# A minibinder against Herbaspirillum GlnH, substitution by substitution

A proline sits near the start of a helix on GlnH, the ABC transporter glutamine-binding protein from Herbaspirillum. Nonpolar side chains surround it, bordered by charged and polar ones, and this is the surface our 75-residue minibinder faces. The structures here are all models, so every effect on binding is a prediction.

Target sequence: MISWRLRKICMGTALLASVLGFSAAAHADRLADIKARGSLVCATLANNEPLGFPDPQSGQVAGFDVDMCAAIARELGVKMEQKSVTVEGRIPALMQGQVDLVSAALGYTRERARQIDFTASHYQNPIKLIVQSDSGFNLMSDLADKRISANRNSTPEQATRRLLPKATLVTFTDTPAAFLALAQGKVEALALSMPSGIRFVNESAGRFRFVEGALAWEPTALGVKKGESGLLAAVDHALATLEQAGEIDALWAKWFGPKTKFNIPRDKKLTPIATFR

Starting binder: MSKKKDFDGYFDNLEELQKYLKKMAKKGNQIAKDLLPIVSEMLKEDPSSEAEKFNKIFDILDKYKNSKDYKDLFG

A model of the two together, with the target as the first chain:
């Protein structure tokens, strides 16, 4: 008669093998699923012009992030399917398998890289100083001992403290208050990421300007569910192909170029994500 | 609630600024009356429309920058 303990061990072993086999199959091949389905499901924002926002004519979400995903889908030989997510919903949507790719203003951080995989960075956001146009401040070093506004506990605050350690940081809990402090002349500069500040500068009727140079560069990349190495490699290859063909620059020019109200150059080209580890 | 940074118009956020503008508008400050609807709208709307509203604020500030009301409001 087999002991009760031996039956439990045998049942436990069979269960563990089944769980391991199922887990391996669950992680195996999202790229194959995409090709069989004939579509790439991309998460984008829907309220972040010019990256992802409603097209006034069609009502469909359009923008740089949508066009990037459409270009990648074409390189994969599949159709693009857009799915709108919130900023907070980007990473959960990947982890839960609700989308294949996140093309949604996703900044690389080491903490986020513990949860998802990132592609190569297809652009980097400069952290910039903004000054009044009629000020004498032409170089970042001119502000080395001045008052600089920033959002409290933000990457612009951190970058300013590191690069301009003698500056006096005046911090605010929202961007509008930080910018108003500059407008009133209560600080000499505002530190903020280019996408957050560019419309204020370009629509200021010449009242404000960026100082040349960047306090830091924040890499933006596409997100892939962690462990999908086949999909990650395929998207990285698609990005490299698009970059070599000049298509990423063309899409950038369409949405951010000199003929737009944004007028931002793409200074940093496609860069391996390992560069930012 | 501390306003120790001052009456220089220096507030942590737009919500605190709005409260101050309500007080000063009630006291008859014309800049506060003009700014209050714009600041109130910024508190309710998507950040993507903020640049247009800032231009309206800049026009108001430029119009009154040498006035007594400007000094009373911002120091």

Each mutant is built on the running best and compared with it.

## Y10R

The binder's loop residue Y10 lies against the target's V170, F172 and K186. Under Y10R, the predicted interaction is essentially unaffected, and we keep tyrosine. Arginine finds no lasting partner, and the binder's D8 loses a backbone hydrogen bond to K186, so these contacts appear dispensable here.

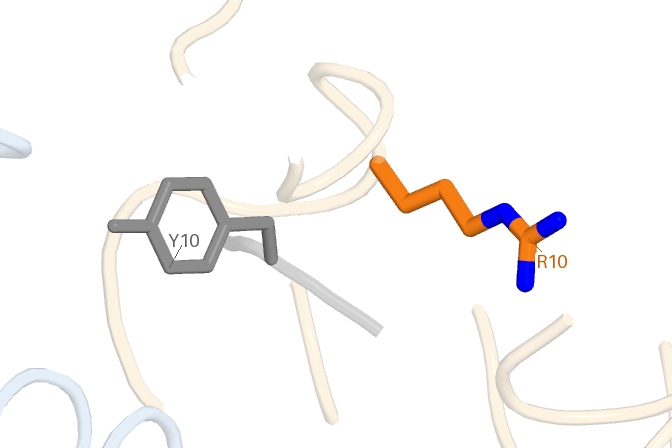
Y10R with the old binder overlaid on the new pose, old side chain gray and new orange; target residues, blue in these close-ups, are too distant to be drawn. Dashes in these pictures mark polar contacts in a single prediction; a bond that most other predictions lack is treated as absent in the text.

## A51W

A51, in the binder's third helix, touches the target's E203. A51W is expected to leave the complex about as strong, so alanine stays. Tryptophan also reaches the target's R199 and F200, but the extra contact brings no evident gain.

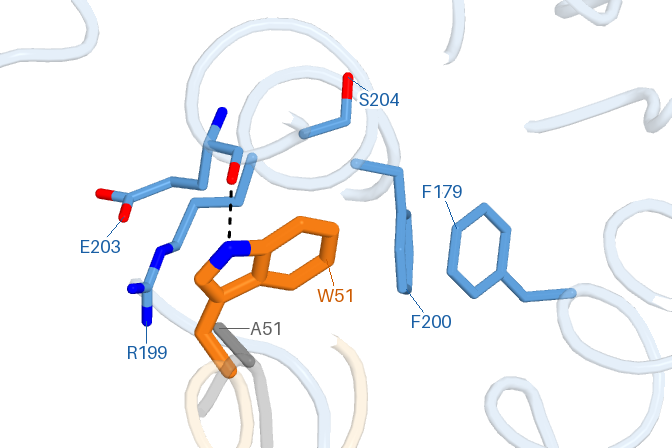
A51W by the target's F179, R199, F200, E203 and S204, with the old binder overlaid on the new pose.

## G9H

The binder's loop residue G9 has no persistent target contact. The G9H complex is predicted to be less tight than the running best, and we keep glycine. The mutant cannot be placed reliably. Contacts do not explain this, though the loop may need backbone angles that suit glycine.

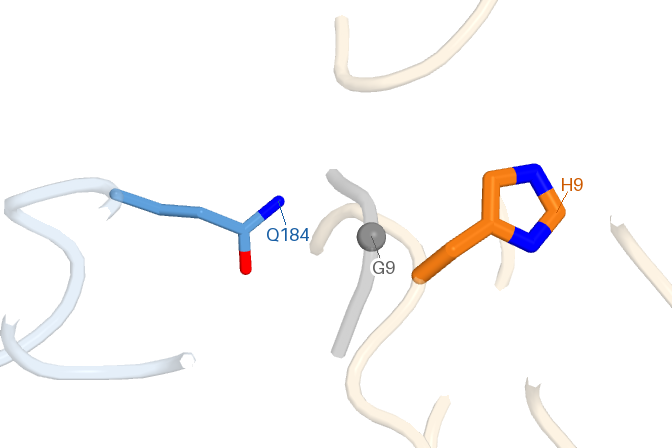
G9H overlaid on the earlier pose, near the target's Q184.

## F58D

F58, on the binder's third helix, nestles among the target's F179, A183, R207 and F208. The F58D variant is predicted to bind much worse and is discarded. No dependable pose emerges. Aspartate probably forfeits the ring's packing and puts a charge in a largely nonpolar pocket, despite the nearby arginine.

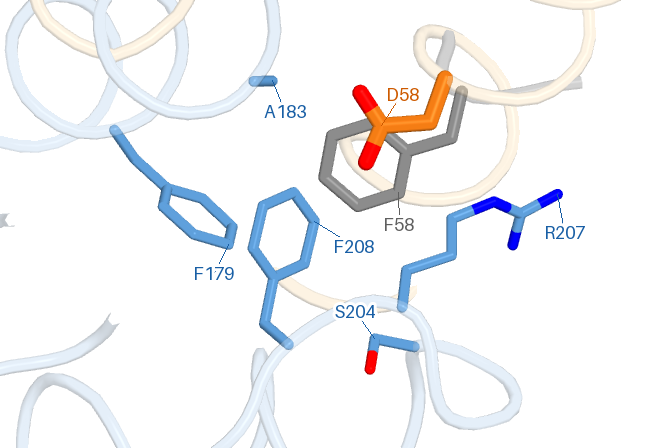
F58D overlaid on the earlier pose, with the target's F179, A183, S204, R207 and F208.

## A51P and L61M

Both sit in the binder's third helix, where A51 touches the target's E203 and L61 has no regular partner. Computed against the running best, the pair is positive for binding, and both are carried forward.

P51 meets the target's R199, F200 and E203, while M61 reaches its Q184. Proline may steady the beginning of the helix, and flexible methionine may extend the interface. Since tryptophan at 51 met the same residues without benefit, those contacts alone seem insufficient, but neither substitution is isolated.

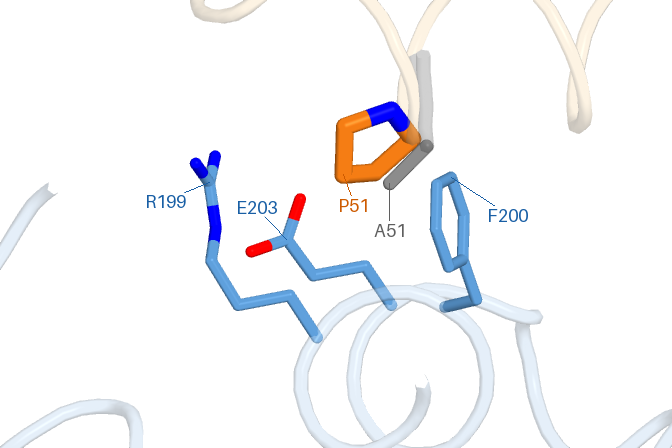
A51P beside the target's R199, F200 and E203.

## L14F

In the binder's first helix, L14 rests on the target's P176 and hydrogen-bonds through its backbone to D174. Under L14F, the predicted interaction is strongly favoured, and this mutant becomes the running best.

Phenylalanine keeps both contacts and extends across the target's A177 and L180. Nearby, the binder's D12 gains a hydrogen bond to T173, its N13 meets D174, and its M61 touches L180 as its F54 leaves that residue. The broad ring likely covers this nonpolar helix face more fully than leucine.

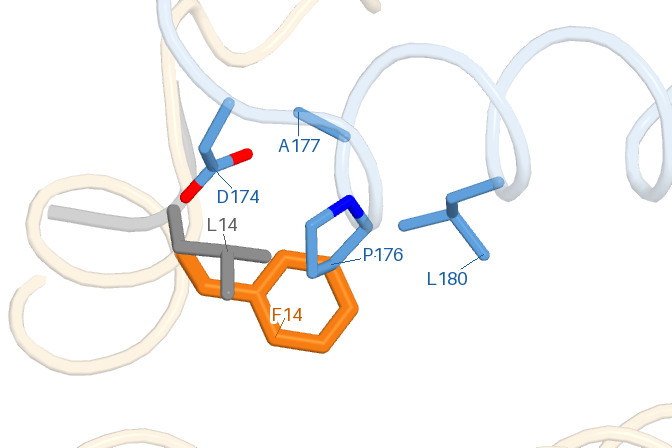
L14F with the target's D174, P176, A177 and L180.

## F54R

F54, in the binder's third helix, contacts the target's P176, F179 and F200. F54R is expected to weaken the complex severely and is rejected. Its placement is uncertain, plausibly because these nonpolar rings offer a buried charge little compensation for lost water.

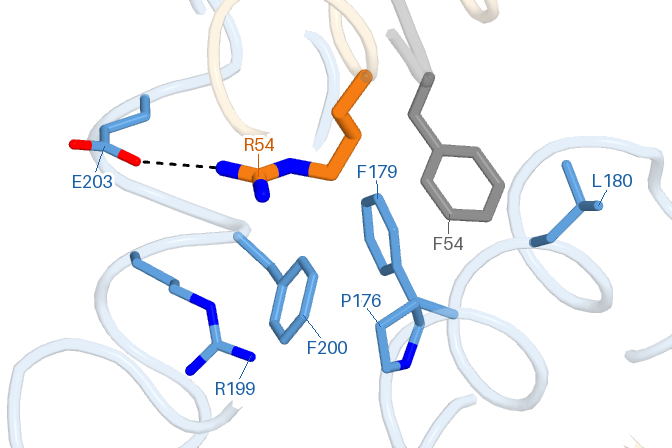
F54R with the target's P176, F179, L180, R199, F200 and E203.

## D62E

The binder's D62, farther along that helix, forms a salt bridge with the target's R207. The D62E complex is predicted to be about as tight as the running best, so aspartate remains. Glutamate does not hold the bridge, while the binder's P47 gains contact with P176 and its E50 leaves F200. The bridge seems to add little, perhaps because water competes for it.

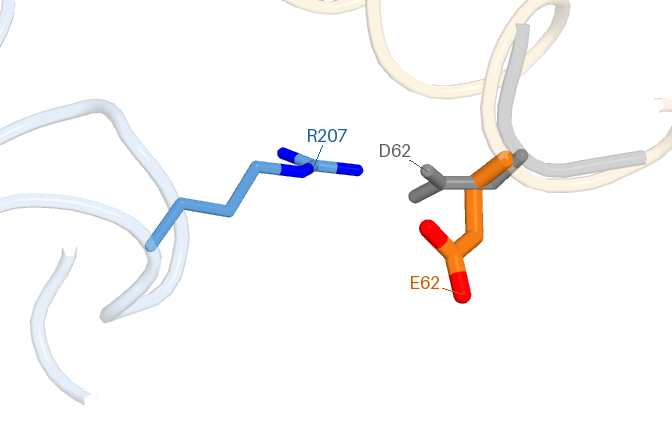
D62E beside the target's R207.

## F14I

The binder's F14 covers the target's P176, A177 and L180, with its backbone bonded to D174. The F14I variant is predicted to bind far worse, and phenylalanine stays.

Isoleucine retains only the D174 and P176 contacts. The binder's D12 loses a hydrogen bond to T173, and its F54 replaces M61 against L180. This largely reverses the changes seen with L14F, suggesting that reach and shape matter beyond hydrophobicity.

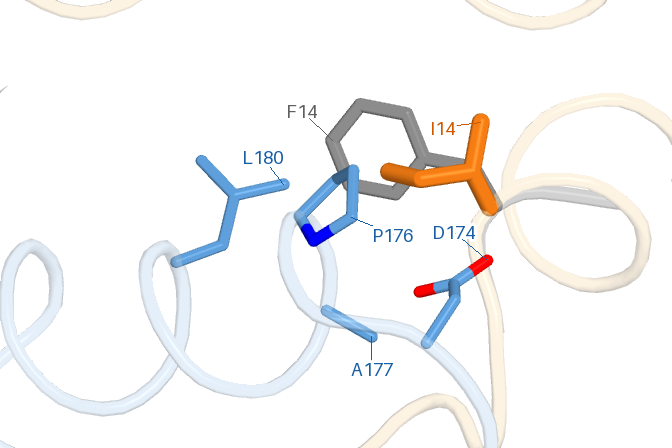
F14I with the target's D174, P176, A177 and L180.

## F14N

Here asparagine replaces the binder's same ring over the target's P176, A177 and L180. The computed outcome is strongly negative for binding, and the substitution is dropped. No trustworthy arrangement is found. A short, polar amide presumably cannot cover the patch as phenylalanine does.

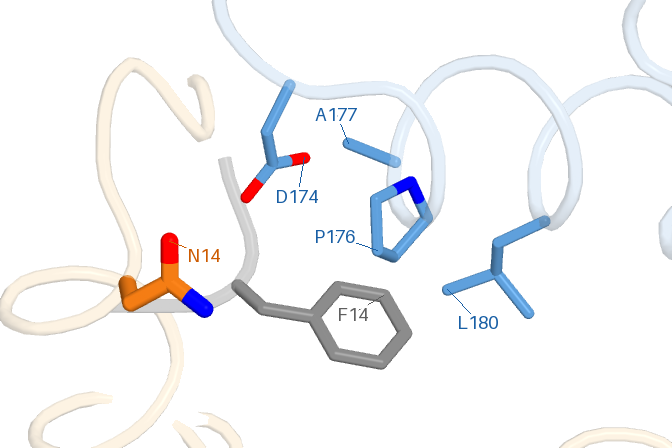
F14N overlaid on the earlier pose, with the target's D174, P176, A177 and L180.

## Y10A and F74A

The binder's Y10 contacts the target's V170, F172 and K186 and hydrogen-bonds to the K186 backbone. F74, in the binder's fourth helix, only grazes Q184 and K186. Under the double substitution, the predicted interaction is heavily disfavoured, so neither is kept.

A10 touches just F172, and A74 has no stable partner. The binder's F7 gains a backbone hydrogen bond to Q184, while its D12 loses a hydrogen bond to T173. Removing both rings may loosen this edge or the binder's own fold. We cannot blame Y10A alone, especially as arginine was tolerated there earlier.

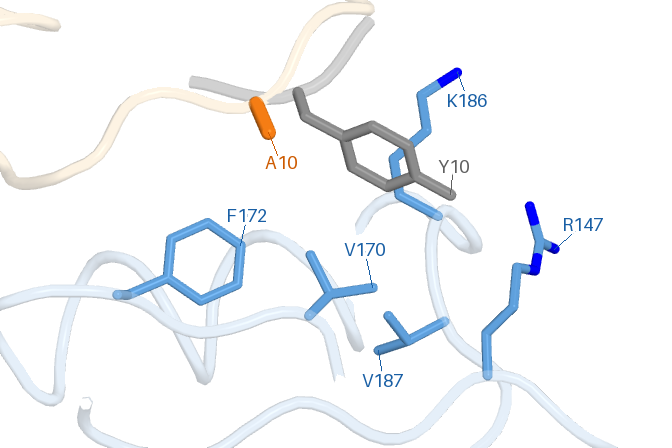
Y10A with the target's R147, V170, F172, K186 and V187.

## D12Q and N13Q

The binder's loop residue D12 forms a salt bridge with the target's R152 and grips T173 through hydrogen bonds, including a backbone pairing. Its neighbour N13 bonds to T173 and touches D174. The pair is expected to weaken the complex greatly and is set aside. The pose becomes unreliable. Longer side chains may disturb the close fit of the loops, though their separate effects are unknown.

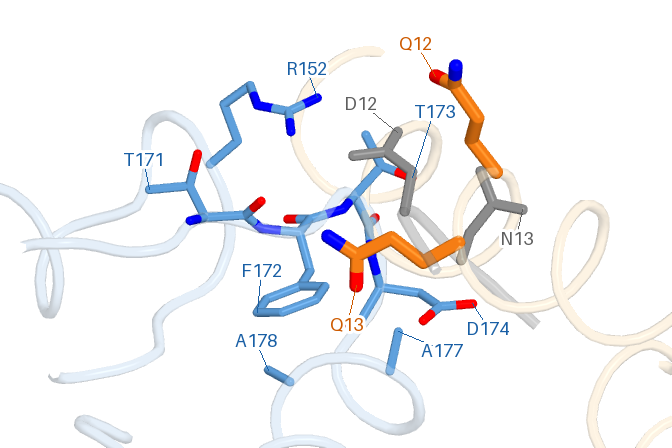
D12Q and N13Q overlaid on the earlier pose, with the target's R152, T171 to D174, A177 and A178.

## F54M

The binder's F54 still sits against the target's P176, F179 and F200. The F54M complex is predicted to be tighter than the running best, and takes its place.

Methionine keeps P176 and F200 but gives up F179, while the binder's F74 settles against Q184. Contacts alone do not explain the gain. A flexible chain that stays nonpolar, unlike arginine, may let the surrounding surfaces seat better.

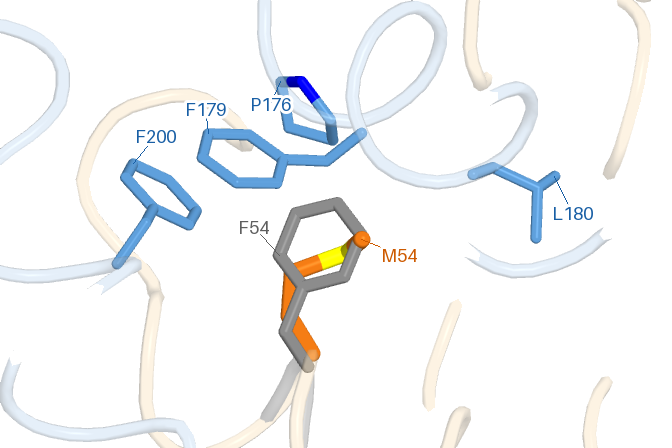
F54M with the target's P176, F179, L180 and F200.

## N13S

The binder's N13 hydrogen-bonds to the target's T173. The N13S variant is predicted to bind about as well, and asparagine is retained. Serine merely brushes T173, D174 and A177. The binder's D12 also loses a backbone hydrogen bond to T173, and its F74 leaves Q184. The asparagine's bond is apparently not essential.

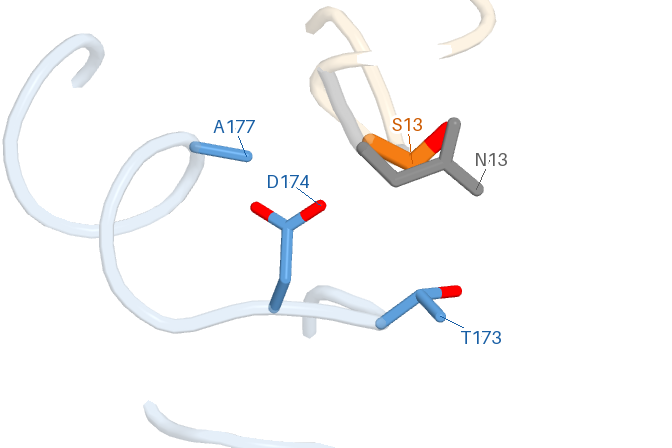
N13S beside the target's T173, D174 and A177.

## D12N and P47R

The binder's D12 engages the target's R152 and T173, while its loop residue P47 skims D174, P176 and F200. The computed outcome is flat for binding, and neither substitution is adopted.

N12 trades the salt bridge for a hydrogen bond to R152 and preserves the backbone bonds to T173. R47 finds no consistent partner, and the binder's E50 meets P176. Geometry may matter more than charge at 12, although the substitutions could offset each other.

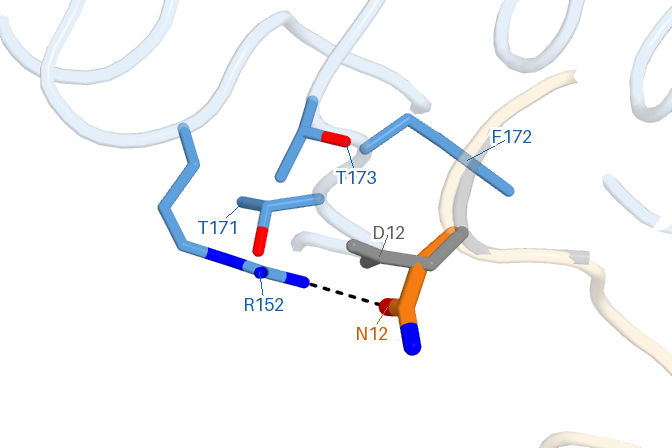
D12N with the target's R152, T171, F172 and T173.

## E52N and F58A

On the binder's third helix, E52 lies near the target's like-charged E203, and F58 fills the pocket of F179, A183, R207 and F208. Under this pair, the predicted interaction is strongly disfavoured, and the running best stands.

N52 only grazes E203. A58 keeps R207 and F208 but loses F179 and A183, while the binder's D12 comes against T173. Given F58D, the missing ring is the likelier cause, but E52N is never tested alone.

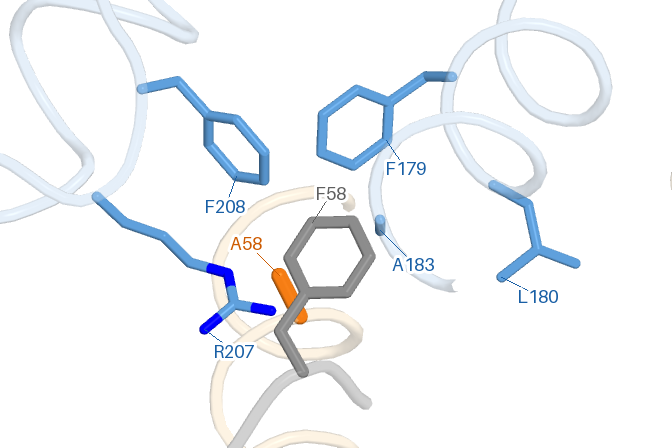
F58A with the target's F179, L180, A183, R207 and F208.

## The final design

The best design overall carries L14F, A51P, F54M and L61M. Its interface is modelled with confidence, and it is predicted to bind far better than the starting binder.

Final binder: MSKKKDFDGYFDNFEELQKYLKKMAKKGNQIAKDLLPIVSEMLKEDPSSEPEKMNKIFDIMDKYKNSKDYKDLFG

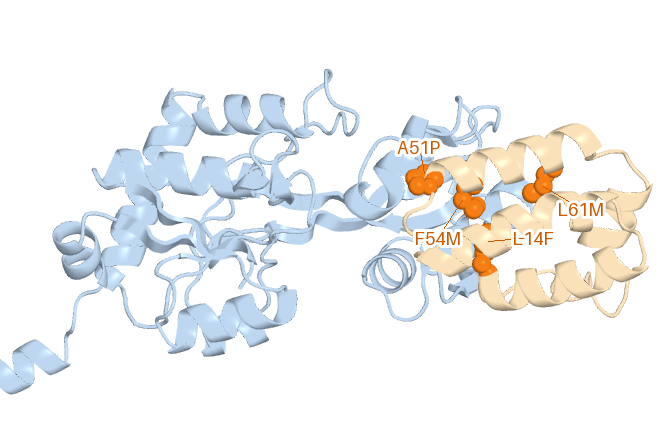
The final complex, target pale blue and binder pale orange, with side chains that differ from the start as orange spheres.

## What GlnH wants from a binder

The predictions favor nonpolar coverage of the target's P176 helix and the neighbouring F200 and F208. On the binder, that means phenylalanine at 14 spanning P176, A177 and L180, methionine at 54 against P176 and F200, and phenylalanine at 58 between F179, A183, R207 and F208. Proline at 51 and methionine at 61 are favored as a pair.

At the edge, the models favor glycine at binder position 9 and short polar residues at 12 and 13, with the backbone of 12 paired to the target's T173. The binder's salt bridges from 12 and 62 look negotiable, and bulk at 51 adds little.

They argue against charge at binder positions 54 and 58, smaller side chains at 14 and probably 58, glutamines at both 12 and 13, and stripping the rings from 10 and 74 together.